# Single Mutations in a Nanobody Designed Against a Single-Stranded DNA-Binding Protein

The target was the single-stranded DNA-binding protein from Flavobacteriia.

Target sequence: MSLRNKITLIGRTGKDVEIVQFENGKLAKVSLATSDYYTNALGEKVEETQWHNLVCNGKLADLMEKYVEKGKEIAVEGKVVYRNYDDKEGQKRYITEVRVDQLVLLGSK

Starting nanobody (VHH), numbered sequentially along the chain: QVQLVESGGGLVQPGRSLRLSCAASGYDFEYHFHAWYRQAPGKQRELVASIITTGYTIYADSVKGRFTISRDNGKNTVYLQMNSLKPEDTAVYYCNVVNTDYWGQGTQVTVSS

Structure prediction before any mutation:
């Protein structure tokens, strides 16, 4: 297992899991919101939210499809992947994804 | 080869405590999420507690405030401290490497007056 590229995230899913089906497997995609709370210089409590693109395959995709709905709290660990693809208009797009290696379901919702 | 060996089970009176240990070998223990499950006679196996690589913990509602999961990466061991035990906690307790088929053989916990 590589220590050079590891990320741990705990958060809530933002939408229902998207399943992309191939002849020889499937891919599960979901956005995950992580929130950090701090007190700013004025003494005010601030919430900062970051959105992460999670991608799973294999048994983890099955687990996501079955048990992960919008708003579900989960903990994941995986690796960060920077990718590009061409959109419908032929424009190159860049995306940062987390390839999930481990997943735990938290709480009720 | 992966091995998970649970210990610390036994027969105790209600209200007493037990500490379970799960000694692990054969894999990179510190990089995996771990869990305790239990199975009572005639029931399905259920999640009791999980701990992730950062030390964050998750508990079933039925054990919150009474049970504590912990890990020691130096000893490749996962623990379950069980306080205020109830007859309903009677089960075989299993250690698991999360998202894998690696399971211990289980340790019996019996809570009986």
């Amino acid at each position: 297992m590589s220590l050079r590229n590891k990320i741990t995230l705990i958060g809530r899913t933002g939408k229902d899991v998207e399943i992309v089906q191939f002849e020889n497997g499937k891919l599960a995609k979901v956005s995950l919101a992580t929130s950090d709370y701090y007190t700013n210089a004025l003494g005010e409590k601030v919430e900062e939210t970051q959105w992460h693109n999670l991608v799973c395959n294999g048994k983890l995709a099955d687990l996501m499809e079955k048990y992960v709905e919008k708003g579900k709290e989960i903990a994941v660990e995986g690796k960060v992947v920077y990718r590009n693809y061409d959109d419908k208009e032929g424009q190159k797009r860049y995306i940062t994804e987390v390839r999930v290696d481990q997943l735990v379901l938290l709480g009720s919702k | 080869q992966v091995q998970l060996v649970e210990s610390g089970g036994g027969l105790v009176q209600p209200g007493r405590s037990l500490r379970l240990s799960c000694a692990a070998s054969g894999y990179d223990f510190e990089y995996h999420f771990h869990a305790w499950y239990r199975q009572a006679p005639g029931k399905q196996r259920e999640l009791v507690a999980s701990i992730i690589t950062t030390g964050y913990t998750i508990y079933a509602d039925s054990v919150k405030g009474r049970f504590t999961i912990s890990r020691d990466n130096g000893k490749n061991t996962v623990y379950l401290q069980m306080n205020s035990l109830k007859p309903e906690d009677t089960a075989v307790y299993y250690c698991n490497v999360v998202n894998t088929d690696y399971w211990g053989q289980g340790t019996q916990v019996t809570v009986s007056s």

All structures and binding effects described here were computed rather than measured, and only experiments could confirm them.

## 1. T54S in CDR2

The first design shortened the nanobody's Thr54, which rested against Thr8 on a strand of the target, to serine. It ranked worse than the starting sequence, which remained the reference, meaning the best design so far. No reliable binding geometry was obtained for the variant. Serine keeps the hydroxyl of threonine but lacks its methyl group, so the loss may reflect poorer packing against Thr8 or a more mobile loop.

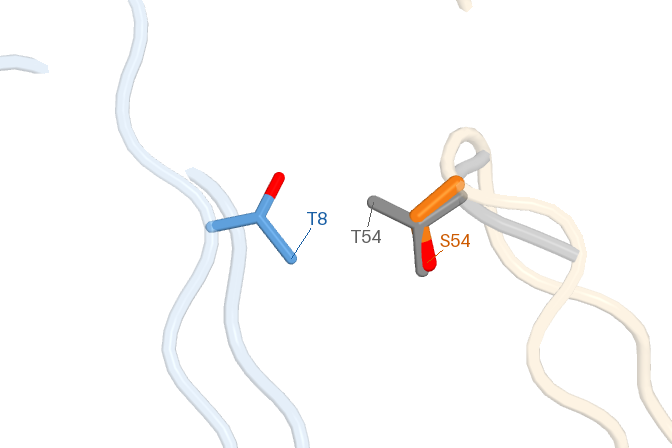
T54S beside target Thr8, with the old side chain in gray, the new one in orange and the target in blue. Dashes in these pictures mark polar contacts in a single prediction; the text counts only contacts that most of the models share.

## 2. Y56H in CDR2

Tyr56 of the nanobody lay against target Ile10 and Leu106 and was replaced by histidine. Predicted affinity fell sharply, and the mutation was discarded. The complex was too uncertain for contacts to be assigned to His56. A plausible reading is that these aliphatic target side chains need a broad, mostly nonpolar partner, which the smaller and more polar imidazole could not provide.

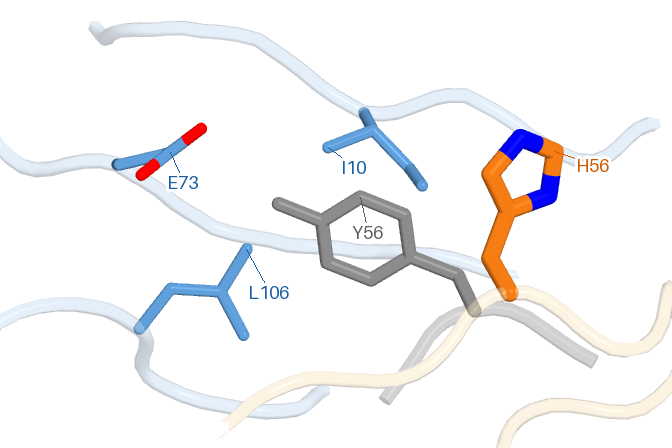
The Y56H mutation with target Ile10, Glu73 and Leu106.

## 3. Y31R in CDR1

Arginine was introduced in place of Tyr31, which touched Met1 and Leu3 at the target's N-terminus and formed a hydrogen bond from its backbone to target Gln102. This design ranked better and became the reference.

Arg31 retained the backbone hydrogen bond and the contact with Leu3, but no longer packed against Met1. It also brought a positive charge near target Lys6, which would ordinarily be unfavorable, so the contacts did not readily explain the gain. A flexible side chain with a polar tip may suit this terminal loop better than a hydrophobic one.

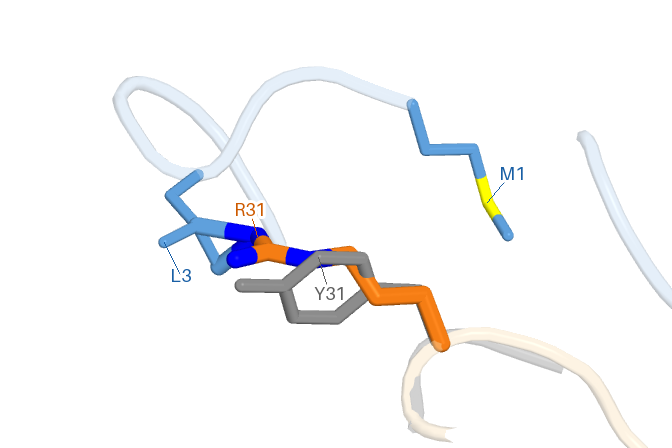
Y31R shown next to Met1 and Leu3 of the target.

## 4. F33Y in CDR1

In the new reference, Phe33 sat against target Glu77, Gln102, Leu103 and Val104, with its backbone hydrogen-bonded to Gln102. F33Y added a hydroxyl to the tip of its ring. The mutation was predicted to be strongly deleterious and was not retained. Although the variant could not be placed on the target with confidence, so large a penalty for so small an addition suggested a closely fitted site, where a hydroxyl would either clash or be buried without a suitable partner.

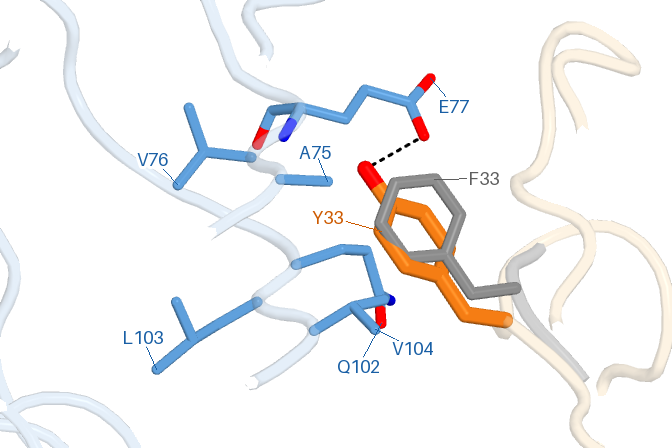
F33Y among target residues Ala75 to Glu77 and Gln102 to Val104.

## 5. T54R in CDR2

Thr54, the nanobody's contact with target Thr8, was next changed to the long, positively charged arginine. The design ranked far lower than the reference, and threonine was kept. No dependable model of the complex emerged. Arginine was possibly too bulky for the space beside Thr8, and together with the serine result this pointed to a preference for a compact, β-branched residue.

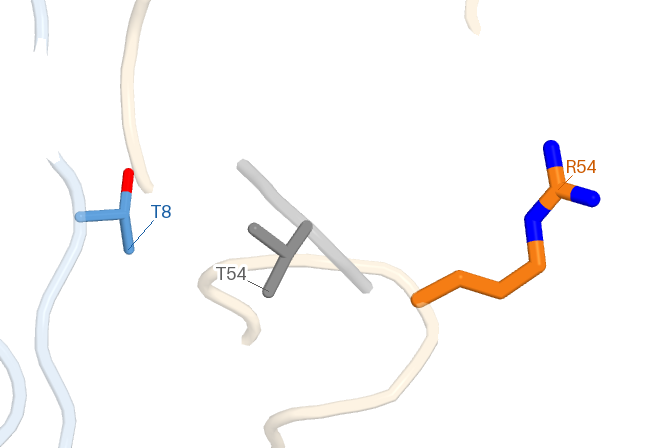
T54R overlaid on the reference pose, near target Thr8.

## 6. S50G in CDR2

Ser50 made only glancing contact with target Val104, and mutation to glycine removed its side chain altogether. The resulting nanobody was predicted to bind far worse and was set aside. Its position on the target was unresolved, and the marginal original contact did not account for the size of the effect. Because glycine increases backbone freedom, the mutation may have loosened the support for CDR2, whose neighboring residues engaged the target directly.

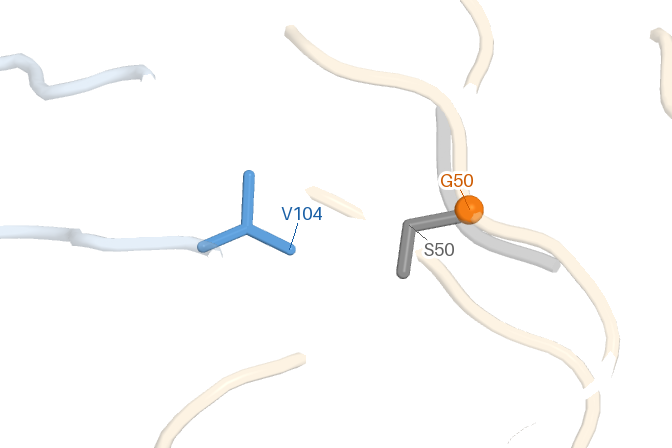
The site of S50G and target Val104.

## 7. I58N in CDR2

Ile58, which leaned on target Leu106, was exchanged for asparagine, a polar residue of similar size. Predicted affinity rose substantially, and the design carrying both Y31R and I58N became the reference.

Asn58 preserved the packing against Leu106 and added a hydrogen bond to the backbone of target Gly107. These target residues lie in the loop near the C-terminus, where backbone groups are more often free to take a partner than they are within a sheet. The amide probably helped by supplying a directional interaction that an isoleucine side chain cannot make, without sacrificing the existing contact.

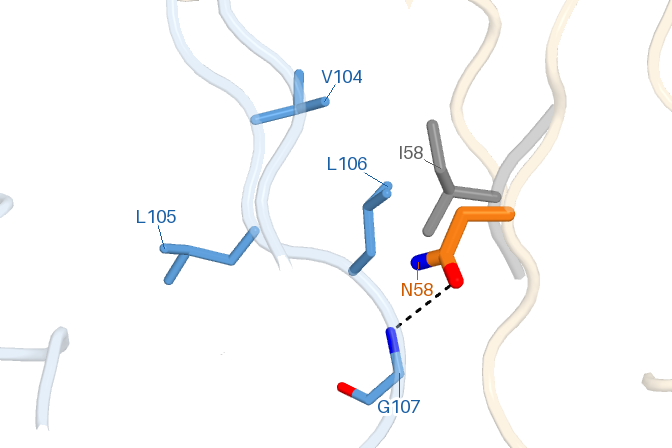
I58N alongside the target segment from Val104 to Gly107.

## 8. F33Y in the Y31R/I58N background

The tyrosine mutation was repeated in the updated reference, where Phe33 still contacted target Glu77, Gln102, Leu103 and Val104. Once again the design ranked far worse and was dropped. As before, it yielded no trustworthy bound arrangement. The hydrogen bond gained in CDR2 apparently could not offset an extra hydroxyl at this site.

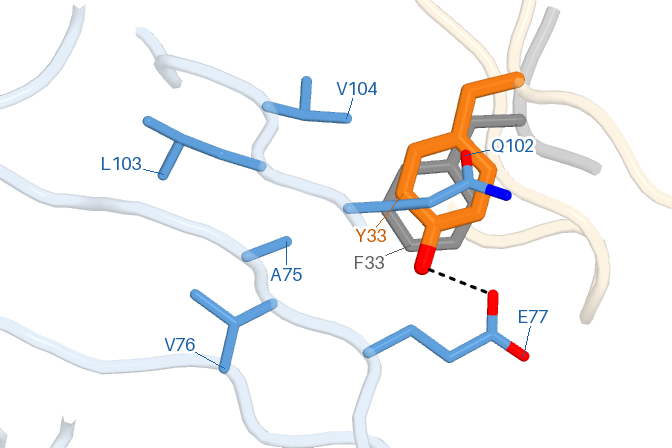
F33Y in the Y31R/I58N background, with target residues including Glu77, Gln102, Leu103 and Val104.

## 9. D101S in CDR3

The nanobody's Asp101 formed a salt bridge with Lys59 on a target helix, and D101S replaced it with a small, uncharged residue. The mutation was predicted to be neutral, leaving the reference unchanged. Ser101 made no persistent contact with the target, so the salt bridge had disappeared at little apparent cost. This was consistent with the behavior of many surface ion pairs, whose attraction is largely cancelled by the cost of displacing water.

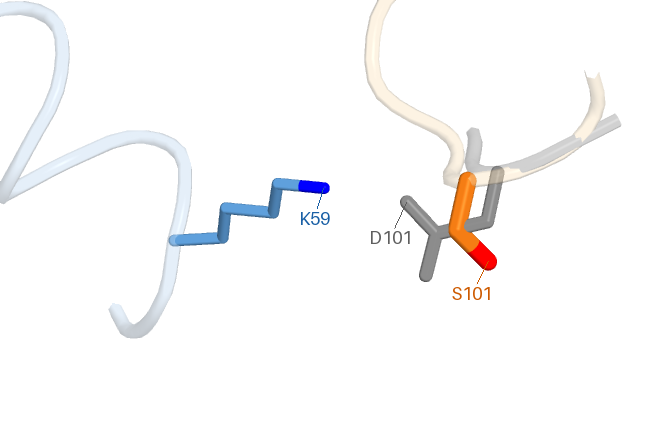
Nanobody mutation D101S opposite target Lys59.

## 10. H32L in CDR1

His32, which only brushed target Gln102, was mutated to leucine. The design ranked lower, and histidine was retained. Leu32 made a similarly faint contact with Gln102, while the neighboring Arg31 no longer lay close to target Lys6. Separating like charges should if anything help, so these contacts did not explain the decline. The histidine ring may instead have helped to shape CDR1 between Arg31 and Phe33.

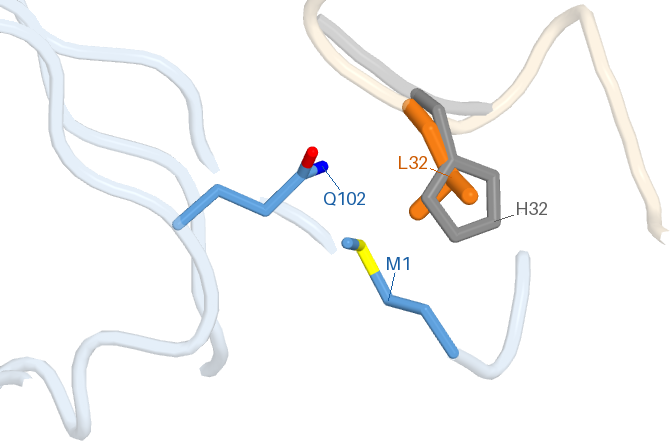
H32L with Met1 and Gln102 of the target.

## 11. R31I in CDR1

Isoleucine was substituted for Arg31, which packed against target Leu3, approached Lys6 and bonded through its backbone to Gln102. Predicted affinity fell, so arginine stayed in the reference. Ile31 kept the backbone hydrogen bond and removed the like-charge pairing, but it touched target Met1 instead of Leu3. Arginine had now outranked both tyrosine and isoleucine, suggesting that a long, flexible, polar side chain was worth more here than hydrophobic contact with Met1.

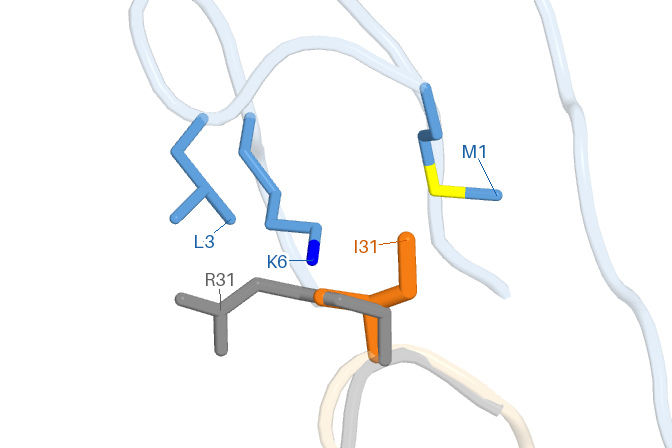
R31I near target Met1, Leu3 and Lys6.

## 12. Y56N in CDR2

This design placed asparagine at position 56, where tyrosine covered target Ile10 and Leu106. It was predicted to bind much worse than the reference and was not carried forward. The modelled complex was too doubtful to reveal new contacts. As with histidine, the likely cause was the loss of a large packing surface over a hydrophobic patch. The amide that had been favorable at nearby position 58 was thus no substitute for the ring here.

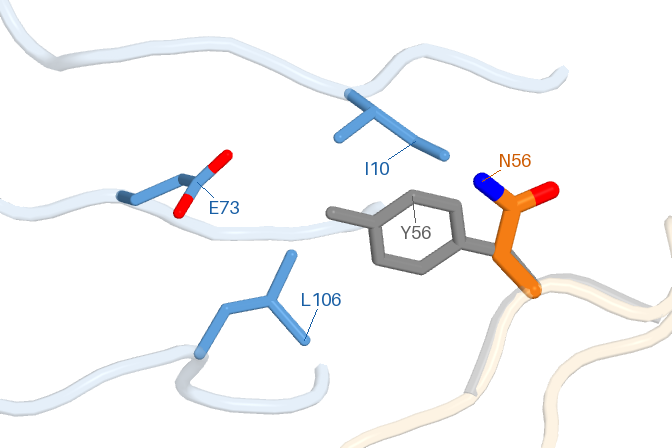
Y56N superimposed on the reference pose, with target Ile10, Glu73 and Leu106.

## 13. D101E in CDR3

Asp101 of the nanobody, the salt-bridge partner of target Lys59, was lengthened by a methylene group to glutamate. The design ranked about level with the reference and did not replace it. Despite keeping the negative charge, Glu101 only grazed Lys59. Both serine and glutamate had therefore given up the salt bridge without a clear penalty, which implied that it contributed little.

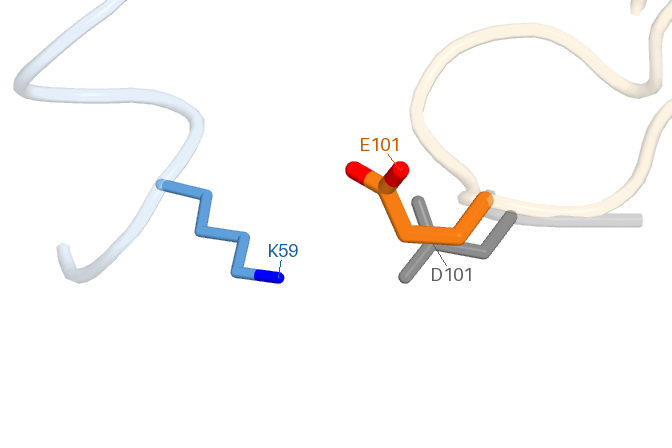
Nanobody mutation D101E and target Lys59.

## 14. N99F in CDR3

Asn99 rested on target Leu60 and formed a hydrogen bond to the backbone of target Leu103. Its replacement by phenylalanine was predicted to be highly deleterious, and the reference stood. No convincing binding mode was found for the variant. Although phenylalanine can pack well against leucine, its side chain cannot reproduce the hydrogen bond, and the ring may also have been too large for the space between the target's helix and strand.

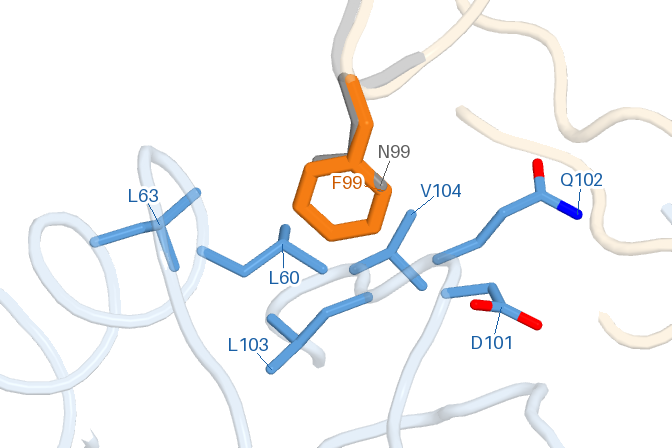
N99F laid onto the reference pose, with target residues including Leu60, Leu63 and Leu103.

## 15. H32T in CDR1

Threonine, a small polar residue, was tested in place of His32 and its slight contact with target Gln102. This nanobody was predicted to bind worse and was not adopted. Thr32 touched Gln102 just as lightly, so the interface again offered no direct explanation. Since a polar and a nonpolar replacement had both ranked lower, side-chain shape seemed more relevant than polarity.

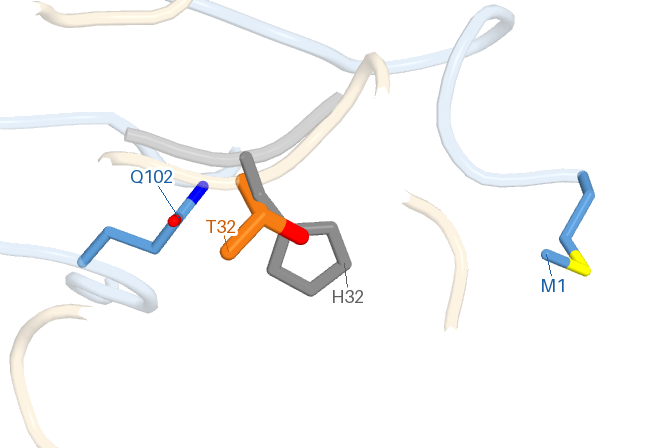
The H32T mutation beside target Met1 and Gln102.

## 16. H32F in CDR1

His32, at the fringe of target Gln102, was then changed to phenylalanine. Predicted affinity was essentially unchanged, and the reference kept histidine. Phe32 likewise made minimal contact with Gln102, while the nanobody's Arg31 gained a hydrogen bond to the backbone of target Met1 that brought no evident net benefit. Tolerance of phenylalanine, but not of leucine or threonine, suggested that a flat aromatic ring at this position supports the conformation of CDR1.

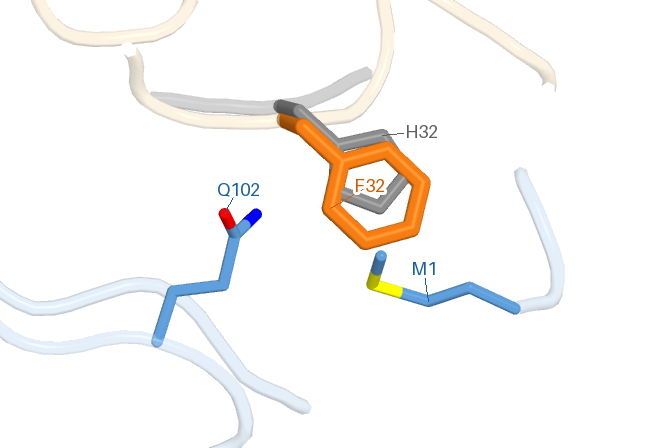
H32F viewed with target Met1 and Gln102.

## 17. F33L in CDR1

Leucine replaced Phe33, whose ring lay across target Glu77 and the strand from Gln102 to Val104. The design ranked far lower than the reference and was rejected. Its contacts could not be established with any certainty. Leucine is hydrophobic but smaller than phenylalanine and not planar, so it probably filled the site poorly. Taken with the tyrosine results, this suggested a need for both the shape and the nonpolar tip of the phenyl ring.

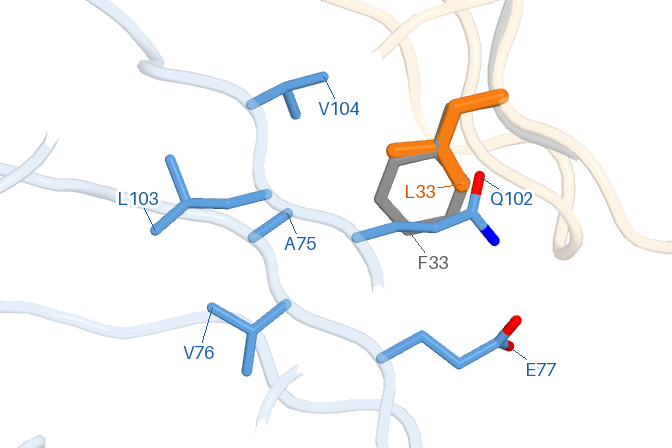
F33L placed on the reference pose, amid target Ala75 to Glu77 and Gln102 to Val104.

## The resulting design

The best design overall carried Y31R and I58N. It ranked far better than the starting nanobody, and its interface was predicted with moderate confidence.

Final sequence: QVQLVESGGGLVQPGRSLRLSCAASGYDFERHFHAWYRQAPGKQRELVASIITTGYTNYADSVKGRFTISRDNGKNTVYLQMNSLKPEDTAVYYCNVVNTDYWGQGTQVTVSS

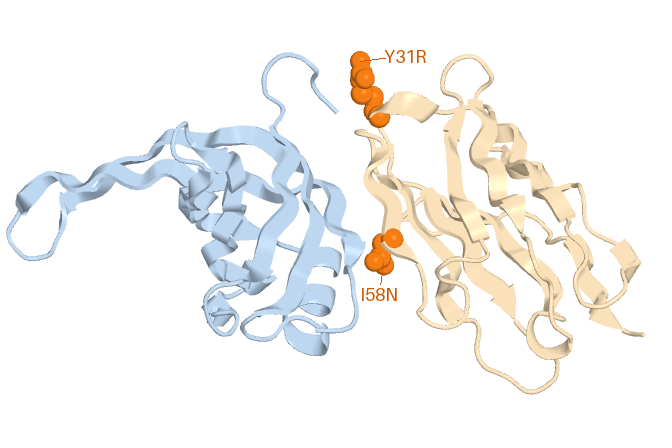
The whole final complex, with the target in pale blue, the nanobody in pale orange and the side chains of Arg31 and Asn58 as orange spheres.

## What the predictions favored in a binder

The predictions favored close packing on the target's strands, supported by hydrogen bonds to its backbone. The key packing residues among those tested were the nanobody's Phe33, against target Glu77 and Gln102 to Val104, and Tyr56, over target Ile10 and Leu106. Small amide side chains were preferred at binder positions 58 and 99, where they reached the backbone of target Gly107 and Leu103, respectively. Ile52 also packed against target Ile10 and Ala75, Thr53 bonded to target Glu77, and Val98 met target Val104, but these positions were never varied.

Elsewhere in the binder, the preferred residues were a flexible arginine at 31, an aromatic histidine or phenylalanine at 32, serine at 50 and a compact threonine at 54. Position 101 was permissive, and its salt bridge appeared dispensable. The changes to avoid, according to the predictions, were adding a hydroxyl or removing the ring at 33, placing smaller polar residues at 56, introducing bulk at 54 or 99, and putting glycine at 50. Serine at 54, hydrophobic residues at 31 and nonaromatic residues at 32 were also disfavored, though less severely.